The target was the Bsl3606 protein from Bradyrhizobium.

Target sequence: MQNMARNRFEKVSEVQPDAITLLLKRDNDGASGSIVLPAAASRGRLTTDQISAQLPAQDAFRGAIRLANDVKLALVVCDPDGVWKSEWGDLYQPID

Starting nanobody, numbered sequentially along the chain: QVQLQESGGGLVQAGGSLRLSCAASGNVSSILVMGWYRQAPGKERELVASISSVAFTNYADSVKGRFTISRDNAKNTVYLQMNSLKPEDTAVYYCAAALRRGRGLDSYLNFIFDYWGQGTQVTVSS

Here is the predicted structure of the unmutated complex.
């Protein structure tokens, strides 16, 4: 049994070196996203950051969740254009 | 069991463009990575580009900036857009698919291509 109201994700302003970052954007063609797995988060297994091609936003979100679970890393969200949907979970920003 | 159907090869002049397609069928839900390899006469088969199920991409240095791999998950099809073609790009191009074989980061780094297409000839004339 899953409860989507309990899924919470940290909102960030830029790619983070210790997490998977879902980069969301909106343009004339609609909402899209990409997934960043930084080399720094790989414990030396990667020499370069892994950055996905642009995907429809829903696909990017679902892929980011699957990747984060597979590799046991936190998922953070960069959403400057307000693409995030409440049915995906809560998006929170830490207090400065 | 996965089947791979390639298309789009042919003869093209240097500087031209070509788009390869590879449609996967069968047990496609198990595919983690799809990619393109090429083999020129007298050379070893080399990776050209690969794309994971989350659209992570890798390219050979010799094709970066000229070739783009993409994936249509709804169609289980990958594409290789080849621009600014050079005579040294002449080769048989093979589509390949790797199944998920494990857990964690290692599954994205240490994959083995289990299934291969028949190959399609790309010939770039000078």

All structures and outcomes here are computed predictions, and none has been checked by experiment.

The first step was p.Thr57Met + p.Leu105Trp. In the binder's CDR2, Thr57 only grazed the target's Ile51, while Leu105 in CDR3 rested against the target's Ser42, Arg45 and Val71. The pair ranked higher and became the incumbent, the design on which further mutations were built. Met57 packed against the target's Ala53, and Trp105 kept leucine's partners while reaching Leu37, Leu46 and Leu73. Burying more hydrophobic surface probably outweighed the loss of a salt bridge between binder Asp106 and target Arg45, though neither mutation can claim the gain alone.

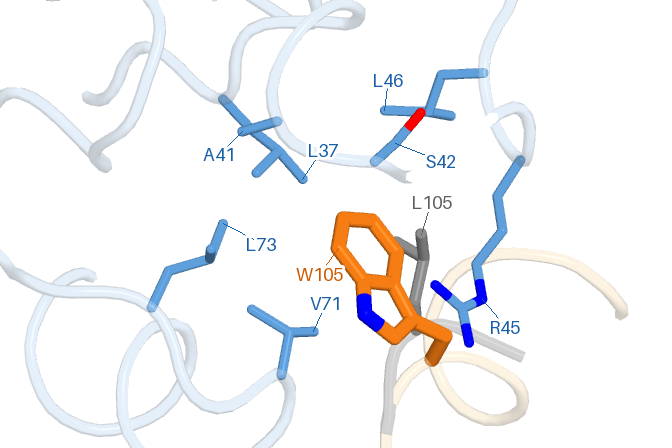
The p.Leu105Trp mutation, with the old side chain in gray, the new one in orange and target residues including Leu37, Leu46, Val71 and Leu73 in blue. Each close-up shows one of several predicted models, with close polar atoms joined by dashes; the discussion ignores those that don't recur across predictions.

Next came p.Phe56Tyr + p.Leu109Tyr. Phe56 of CDR2 nestled among the target's Ile35, Leu37, Gln50, Ile51, Ser52 and Leu67, and Leu109 of CDR3 leaned on target Arg45. This variant ranked far lower and was discarded. It had no reliable binding pose, so its contacts could not be read. A hydroxyl added in a largely greasy pocket could have been costly, as could the larger ring at 109.

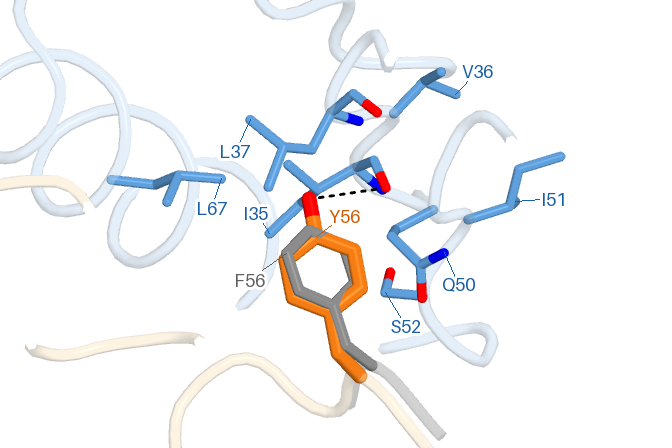
A close-up of p.Phe56Tyr among target Ile35, Leu37, Ile51 and Leu67.

Step three, p.Phe56Thr + p.Gly104Ile + p.Leu109Tyr, changed the same two residues along with CDR3's Gly104, which brushed the target's Asp70 and Val71. The combination was predicted to be very harmful, and its placement on the target was uncertain. Threonine is too short to fill the space of a phenyl ring, and isoleucine restricts a backbone that glycine leaves flexible, but the blame could not be divided.

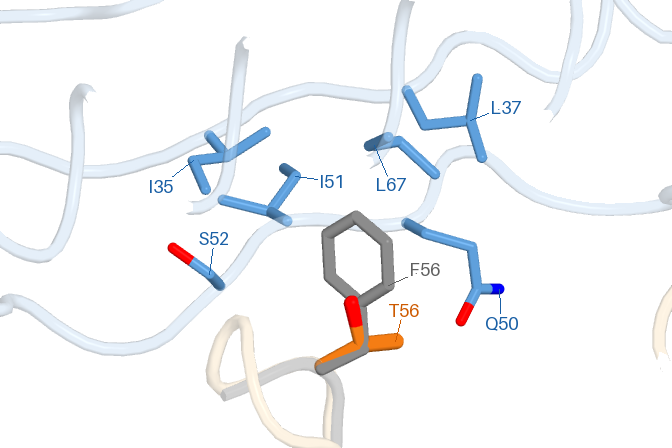
The p.Phe56Thr variant laid onto the incumbent's pose, near target Ile35, Leu37 and Leu67.

In p.Phe56Pro + p.Ser107Thr + p.Leu109Arg, the pocket-filling Phe56 and the Arg45 neighbor Leu109 were replaced together with Ser107, a CDR3 residue with no lasting target contact. Predicted binding was much weaker, with no dependable pose. Proline may have both vacated the pocket and distorted CDR2, while an arginine at 109 would have brought positive charge toward the target's own Arg45.

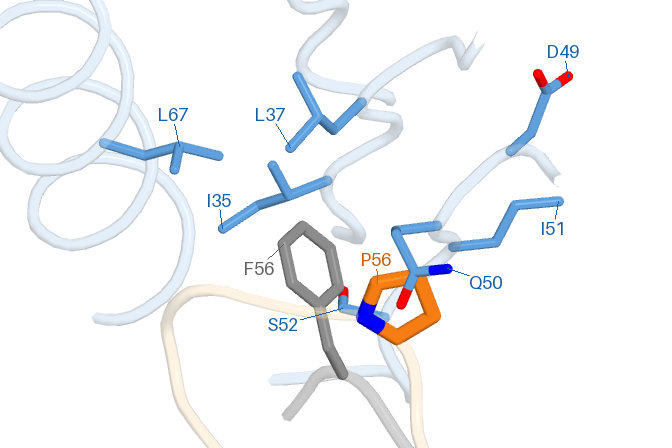
Target Ile35, Ile51 and Leu67 around p.Phe56Pro, with the variant superimposed on the incumbent's pose.

The fifth step tried p.Phe56Tyr by itself, adding just a hydroxyl to the ring that lay against the target's Ile35, Leu37 and Leu67. It ranked lower, and the model could not settle on a pose. The pocket apparently lacked either the room or a hydrogen-bonding partner for that oxygen. The drop was smaller than in step two, suggesting that Tyr109 had added to the damage there.

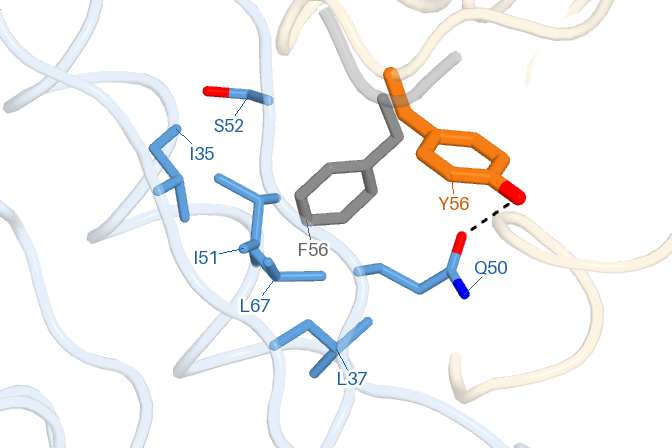
The p.Phe56Tyr side chain beside target Ile35, Leu37, Gln50 and Leu67.

Another single mutation, p.Phe56Asp, put a short, negatively charged side chain in place of the same enclosed ring. The design was predicted to bind far more weakly and had no convincing pose. Aspartate would give up the ring's packing and pay heavily to shed its water among hydrophobic neighbors.

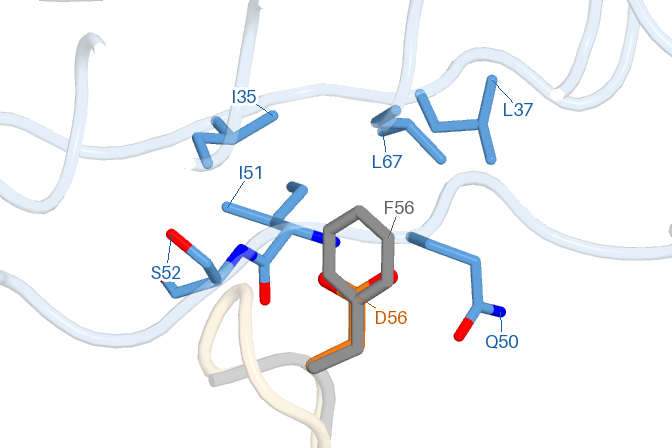
The p.Phe56Asp variant placed on the incumbent's pose, with target Ile35, Leu37, Ile51 and Leu67.

Step seven was p.Ala55Leu + p.Tyr108Leu. Ala55 in CDR2 made a backbone-to-backbone hydrogen bond with target Ala53 and touched both it and Leu55. Tyr108 in CDR3 lay against the target's Leu67, Asp70 and Val71 and hydrogen-bonded to Asp70. The pair was predicted to be harmful, and no trustworthy pose emerged. Leucine might have crowded the close backbone pairing at 55, and at 108 it had no hydroxyl to offer Asp70.

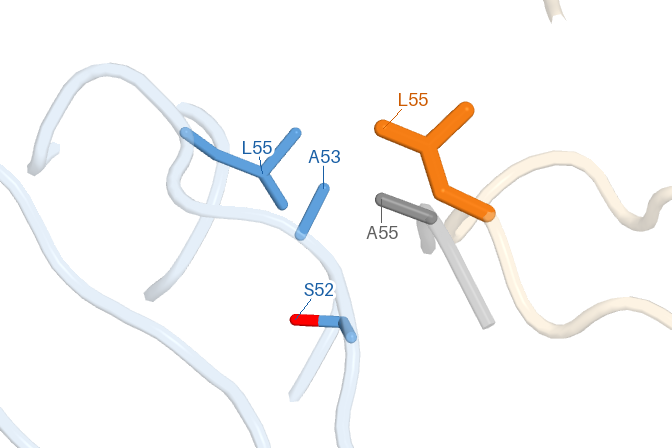
A view of p.Ala55Leu next to target Ser52, Ala53 and Leu55.

With p.Phe56Thr + p.Met57Gln, two adjacent CDR2 residues turned polar: Phe56 in its pocket, and Met57, which rested on target Ala53. The result ranked far below the incumbent and could not be placed with confidence. Losing the ring was the likeliest cause, given the single mutations at 56, though glutamine may also have contributed.

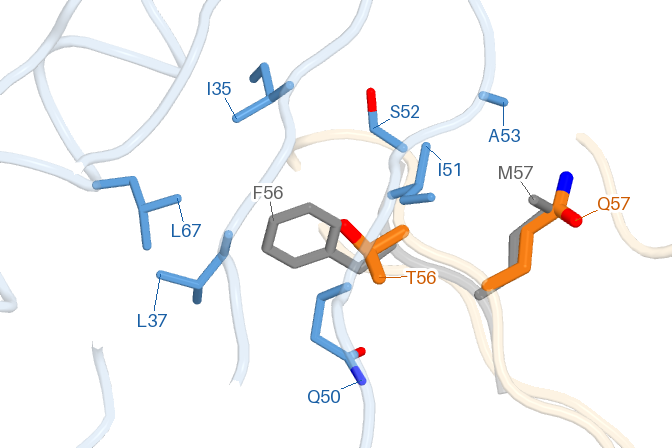
The p.Phe56Thr + p.Met57Gln variant overlaid on the incumbent's pose, near target Ile35, Ile51, Ala53 and Leu67.

The ninth step, p.Ala55Leu + p.Trp105Asp, altered the alanine paired with target Ala53 and the tryptophan spread across target Leu37, Ser42, Arg45, Leu46, Val71 and Leu73. It was predicted to be severely harmful, leaving the pose unresolved. Even with Arg45 nearby, a small carboxylate seemed a poor substitute for a broad ring on this mostly nonpolar patch. Leu55 in the binder remained a possible second cause.

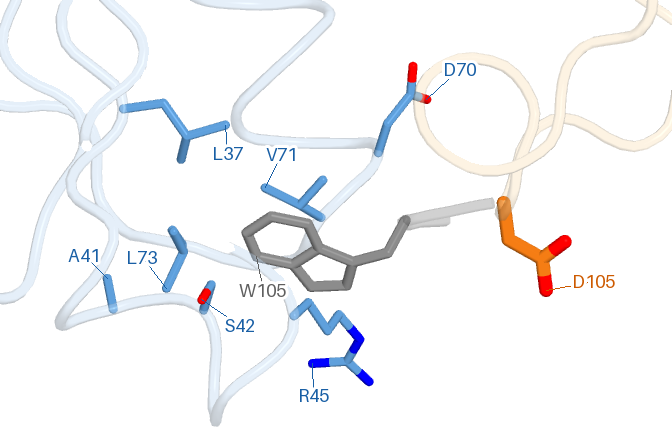
Target Leu37, Arg45, Val71 and Leu73 around p.Trp105Asp, with the variant set on the incumbent's pose.

Then came p.Trp105Tyr + p.Leu109Gln, changing that same tryptophan and the leucine beside target Arg45. The ranking was essentially unchanged, and the incumbent stayed. Tyr105 held on to the target's Ser42, Arg45, Leu46 and Val71 but no longer reached Leu37 or Leu73. Gln109 hydrogen-bonded to the Arg45 backbone and packed against Leu46. Either the smaller aromatic ring was sufficient, or glutamine made up for what it lost.

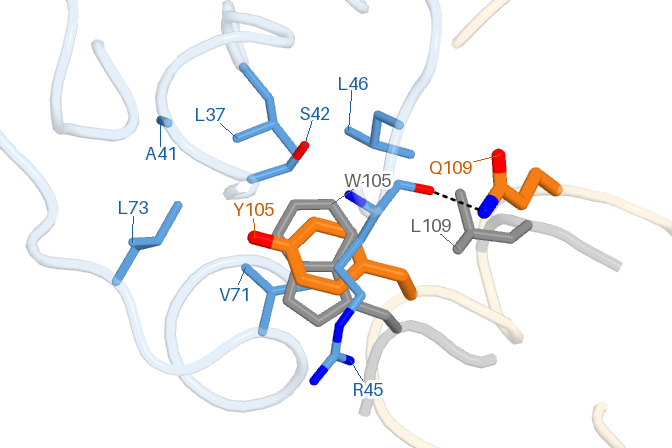
A close-up of p.Trp105Tyr + p.Leu109Gln with target Ser42, Arg45, Leu46 and Val71.

The mutation p.Tyr108Gly removed the side chain that covered the target's Leu67 and Val71 and hydrogen-bonded to Asp70. On its own, it ranked far lower and yielded no reliable pose. Tyrosine probably suited this helical surface because it supplied both a ring for packing and a hydroxyl for the carboxylate. Glycine offered neither and may also have loosened the loop.

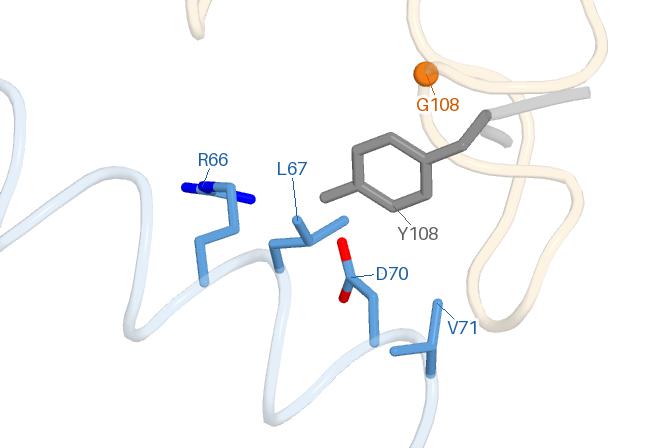
The site of p.Tyr108Gly, facing target Arg66, Leu67, Asp70 and Val71.

Step twelve moved to CDR1 with p.Leu32Asn, at a residue that had no consistent contact with the target. It was predicted to be helpful and gave a new incumbent. Asn32 made no consistent contact either, so the interface did not explain the gain.

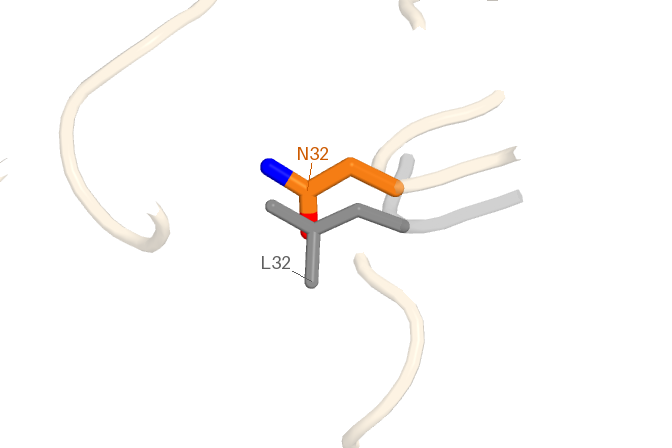
The p.Leu32Asn mutation, with no target residue close enough to be drawn.

On that background came p.Gly104Ser + p.Leu109Val. Gly104 only skimmed the target's Asp70 and Val71, and Leu109 now touched both Arg45 and Leu46. The variant was predicted to bind more tightly, and both mutations were carried forward. Ser104 formed a backbone-to-backbone hydrogen bond with Asp70, Val109 kept the Leu46 contact, and binder Trp105 gained a hydrogen bond to the target's Val71 backbone. The pair may have seated CDR3 more snugly against the end of the helix.

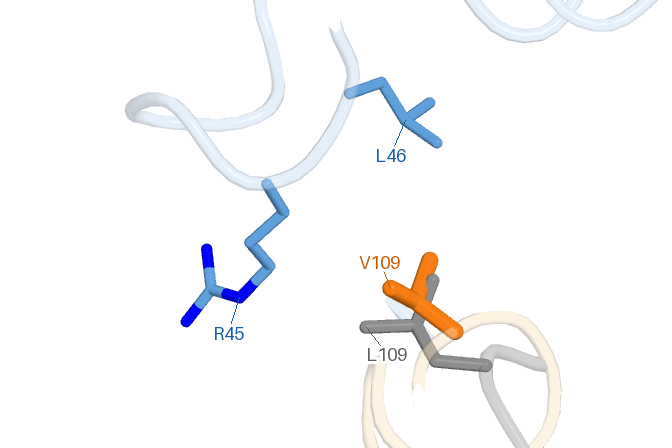
A view of p.Leu109Val beside target Arg45 and Leu46.

The next step was p.Phe56Ser + p.Arg103His. Phe56 still occupied its pocket, while Arg103 in CDR3 had a hydrogen bond involving backbone with target Lys72. This design fell far down the ranking, without a credible pose. Serine would have left the pocket largely empty, which could account for the result, so little could be concluded about histidine.

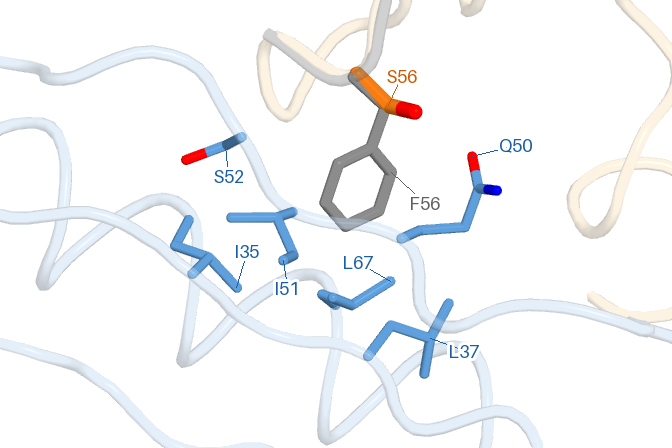
The p.Phe56Ser variant superimposed on the incumbent's pose, amid target Ile35, Leu37 and Leu67.

In p.Phe56Gln + p.Arg100Glu, the pocket residue changed along with CDR3's Arg100, which formed a salt bridge with target Asp70 while sitting near the like-charged Arg66. Much weaker binding was predicted, and the pose was again uncertain. Glutamate might have attracted Arg66, but it would have turned the Asp70 bridge into a repulsion, and glutamine brought a polar amide to a hydrophobic site.

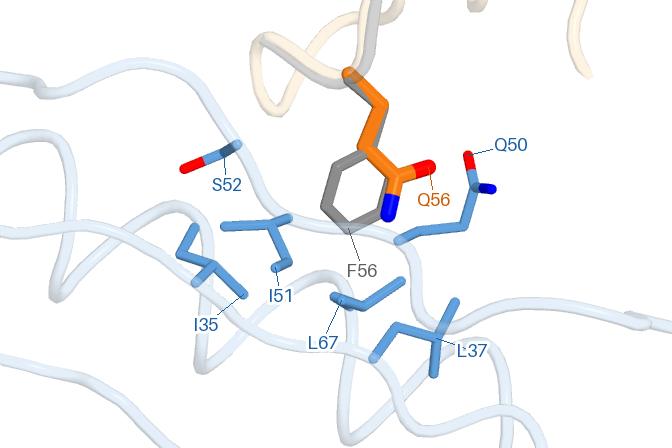
The p.Phe56Gln variant laid over the incumbent's pose, with target Ile35, Ile51 and Leu67.

Step sixteen combined p.Ser53Tyr + p.Gly102Arg + p.Ile112Arg. Ser53 in CDR2 hydrogen-bonded to target Arg66, whereas CDR3's Gly102 and Ile112 had no persistent target contacts. The trio ranked higher and took over as the incumbent. Tyr53 packed against the target's Gly63 and Arg66, Arg102 just grazed Asp70, and Arg112 stayed clear. New hydrogen bonds linked binder Ile31 and Asn32 to Arg66, and binder Arg103 to Asp70, those of Ile31 and Arg103 involving backbone. Glycine leaves an open spot on a helix where a ring can lie, making Tyr53 a plausible contributor, though it was never tried alone.

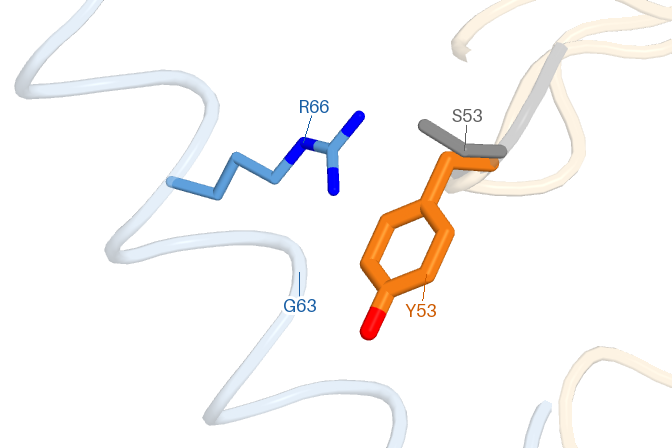
A close-up of p.Ser53Tyr against target Gly63 and Arg66.

Step seventeen was p.Arg103Pro + p.Ser104Asn. Both old residues hydrogen-bonded to target Asp70 through backbone, and Arg103 also lay against Lys72 despite their like charges. The pair ranked lower and was not kept. Pro103 and Asn104 made only glancing contact with Asp70, and binder Ile31 lost its bond to target Arg66. Proline, rigid and lacking a backbone NH, may have pulled this stretch out of position, although asparagine could have shared the responsibility.

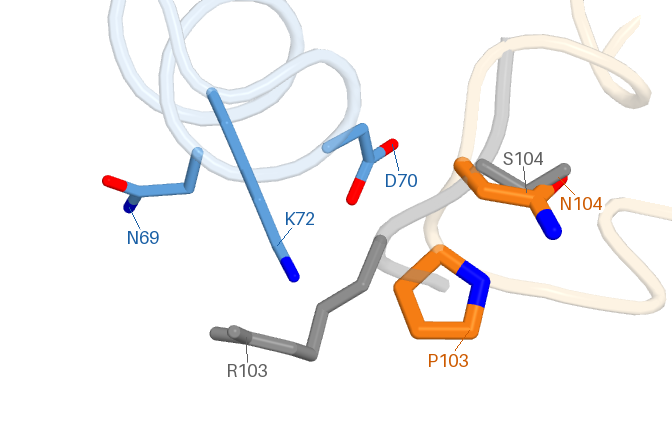
The p.Arg103Pro + p.Ser104Asn pair near target Asn69, Asp70 and Lys72.

The best design was therefore the one from step sixteen, carrying p.Leu32Asn + p.Ser53Tyr + p.Thr57Met + p.Gly102Arg + p.Gly104Ser + p.Leu105Trp + p.Leu109Val + p.Ile112Arg. It ranked far higher than the starting nanobody, with moderate confidence in its predicted interface.

Final sequence: QVQLQESGGGLVQAGGSLRLSCAASGNVSSINVMGWYRQAPGKERELVASISYVAFMNYADSVKGRFTISRDNAKNTVYLQMNSLKPEDTAVYYCAAALRRRRSWDSYVNFRFDYWGQGTQVTVSS

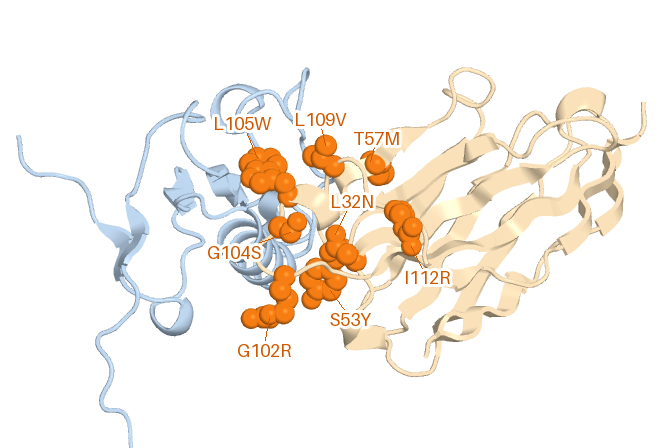
The whole final complex, with the target in pale blue, the binder in pale orange and side chains that differ from the start as orange spheres.

Overall, the predictions favored a binder built around three aromatic residues. Position 56 called for phenylalanine in the pocket lined by the target's Ile35, Leu37, Ile51 and Leu67, where even tyrosine ranked lower. Position 108 favored tyrosine, packing on the target helix and hydrogen-bonding to Asp70. Position 105 suited a large ring over target Leu46 and Val71, with tryptophan reaching furthest and tyrosine tolerated alongside Gln109.

Around those anchors, the higher-ranking designs kept a small Ala55 paired with the target's backbone, Arg100 bridging to Asp70, and a backbone at 103 and 104 able to bond to that same aspartate. Tyr53, Met57 and Val109 added or preserved packing, though each arrived with other mutations. The predictions argued most clearly against shrinking or adding polarity to Phe56 and against stripping away Tyr108. With less certainty, they also disfavored charge at 105, leucine at 55, tyrosine at 109 and proline at 103.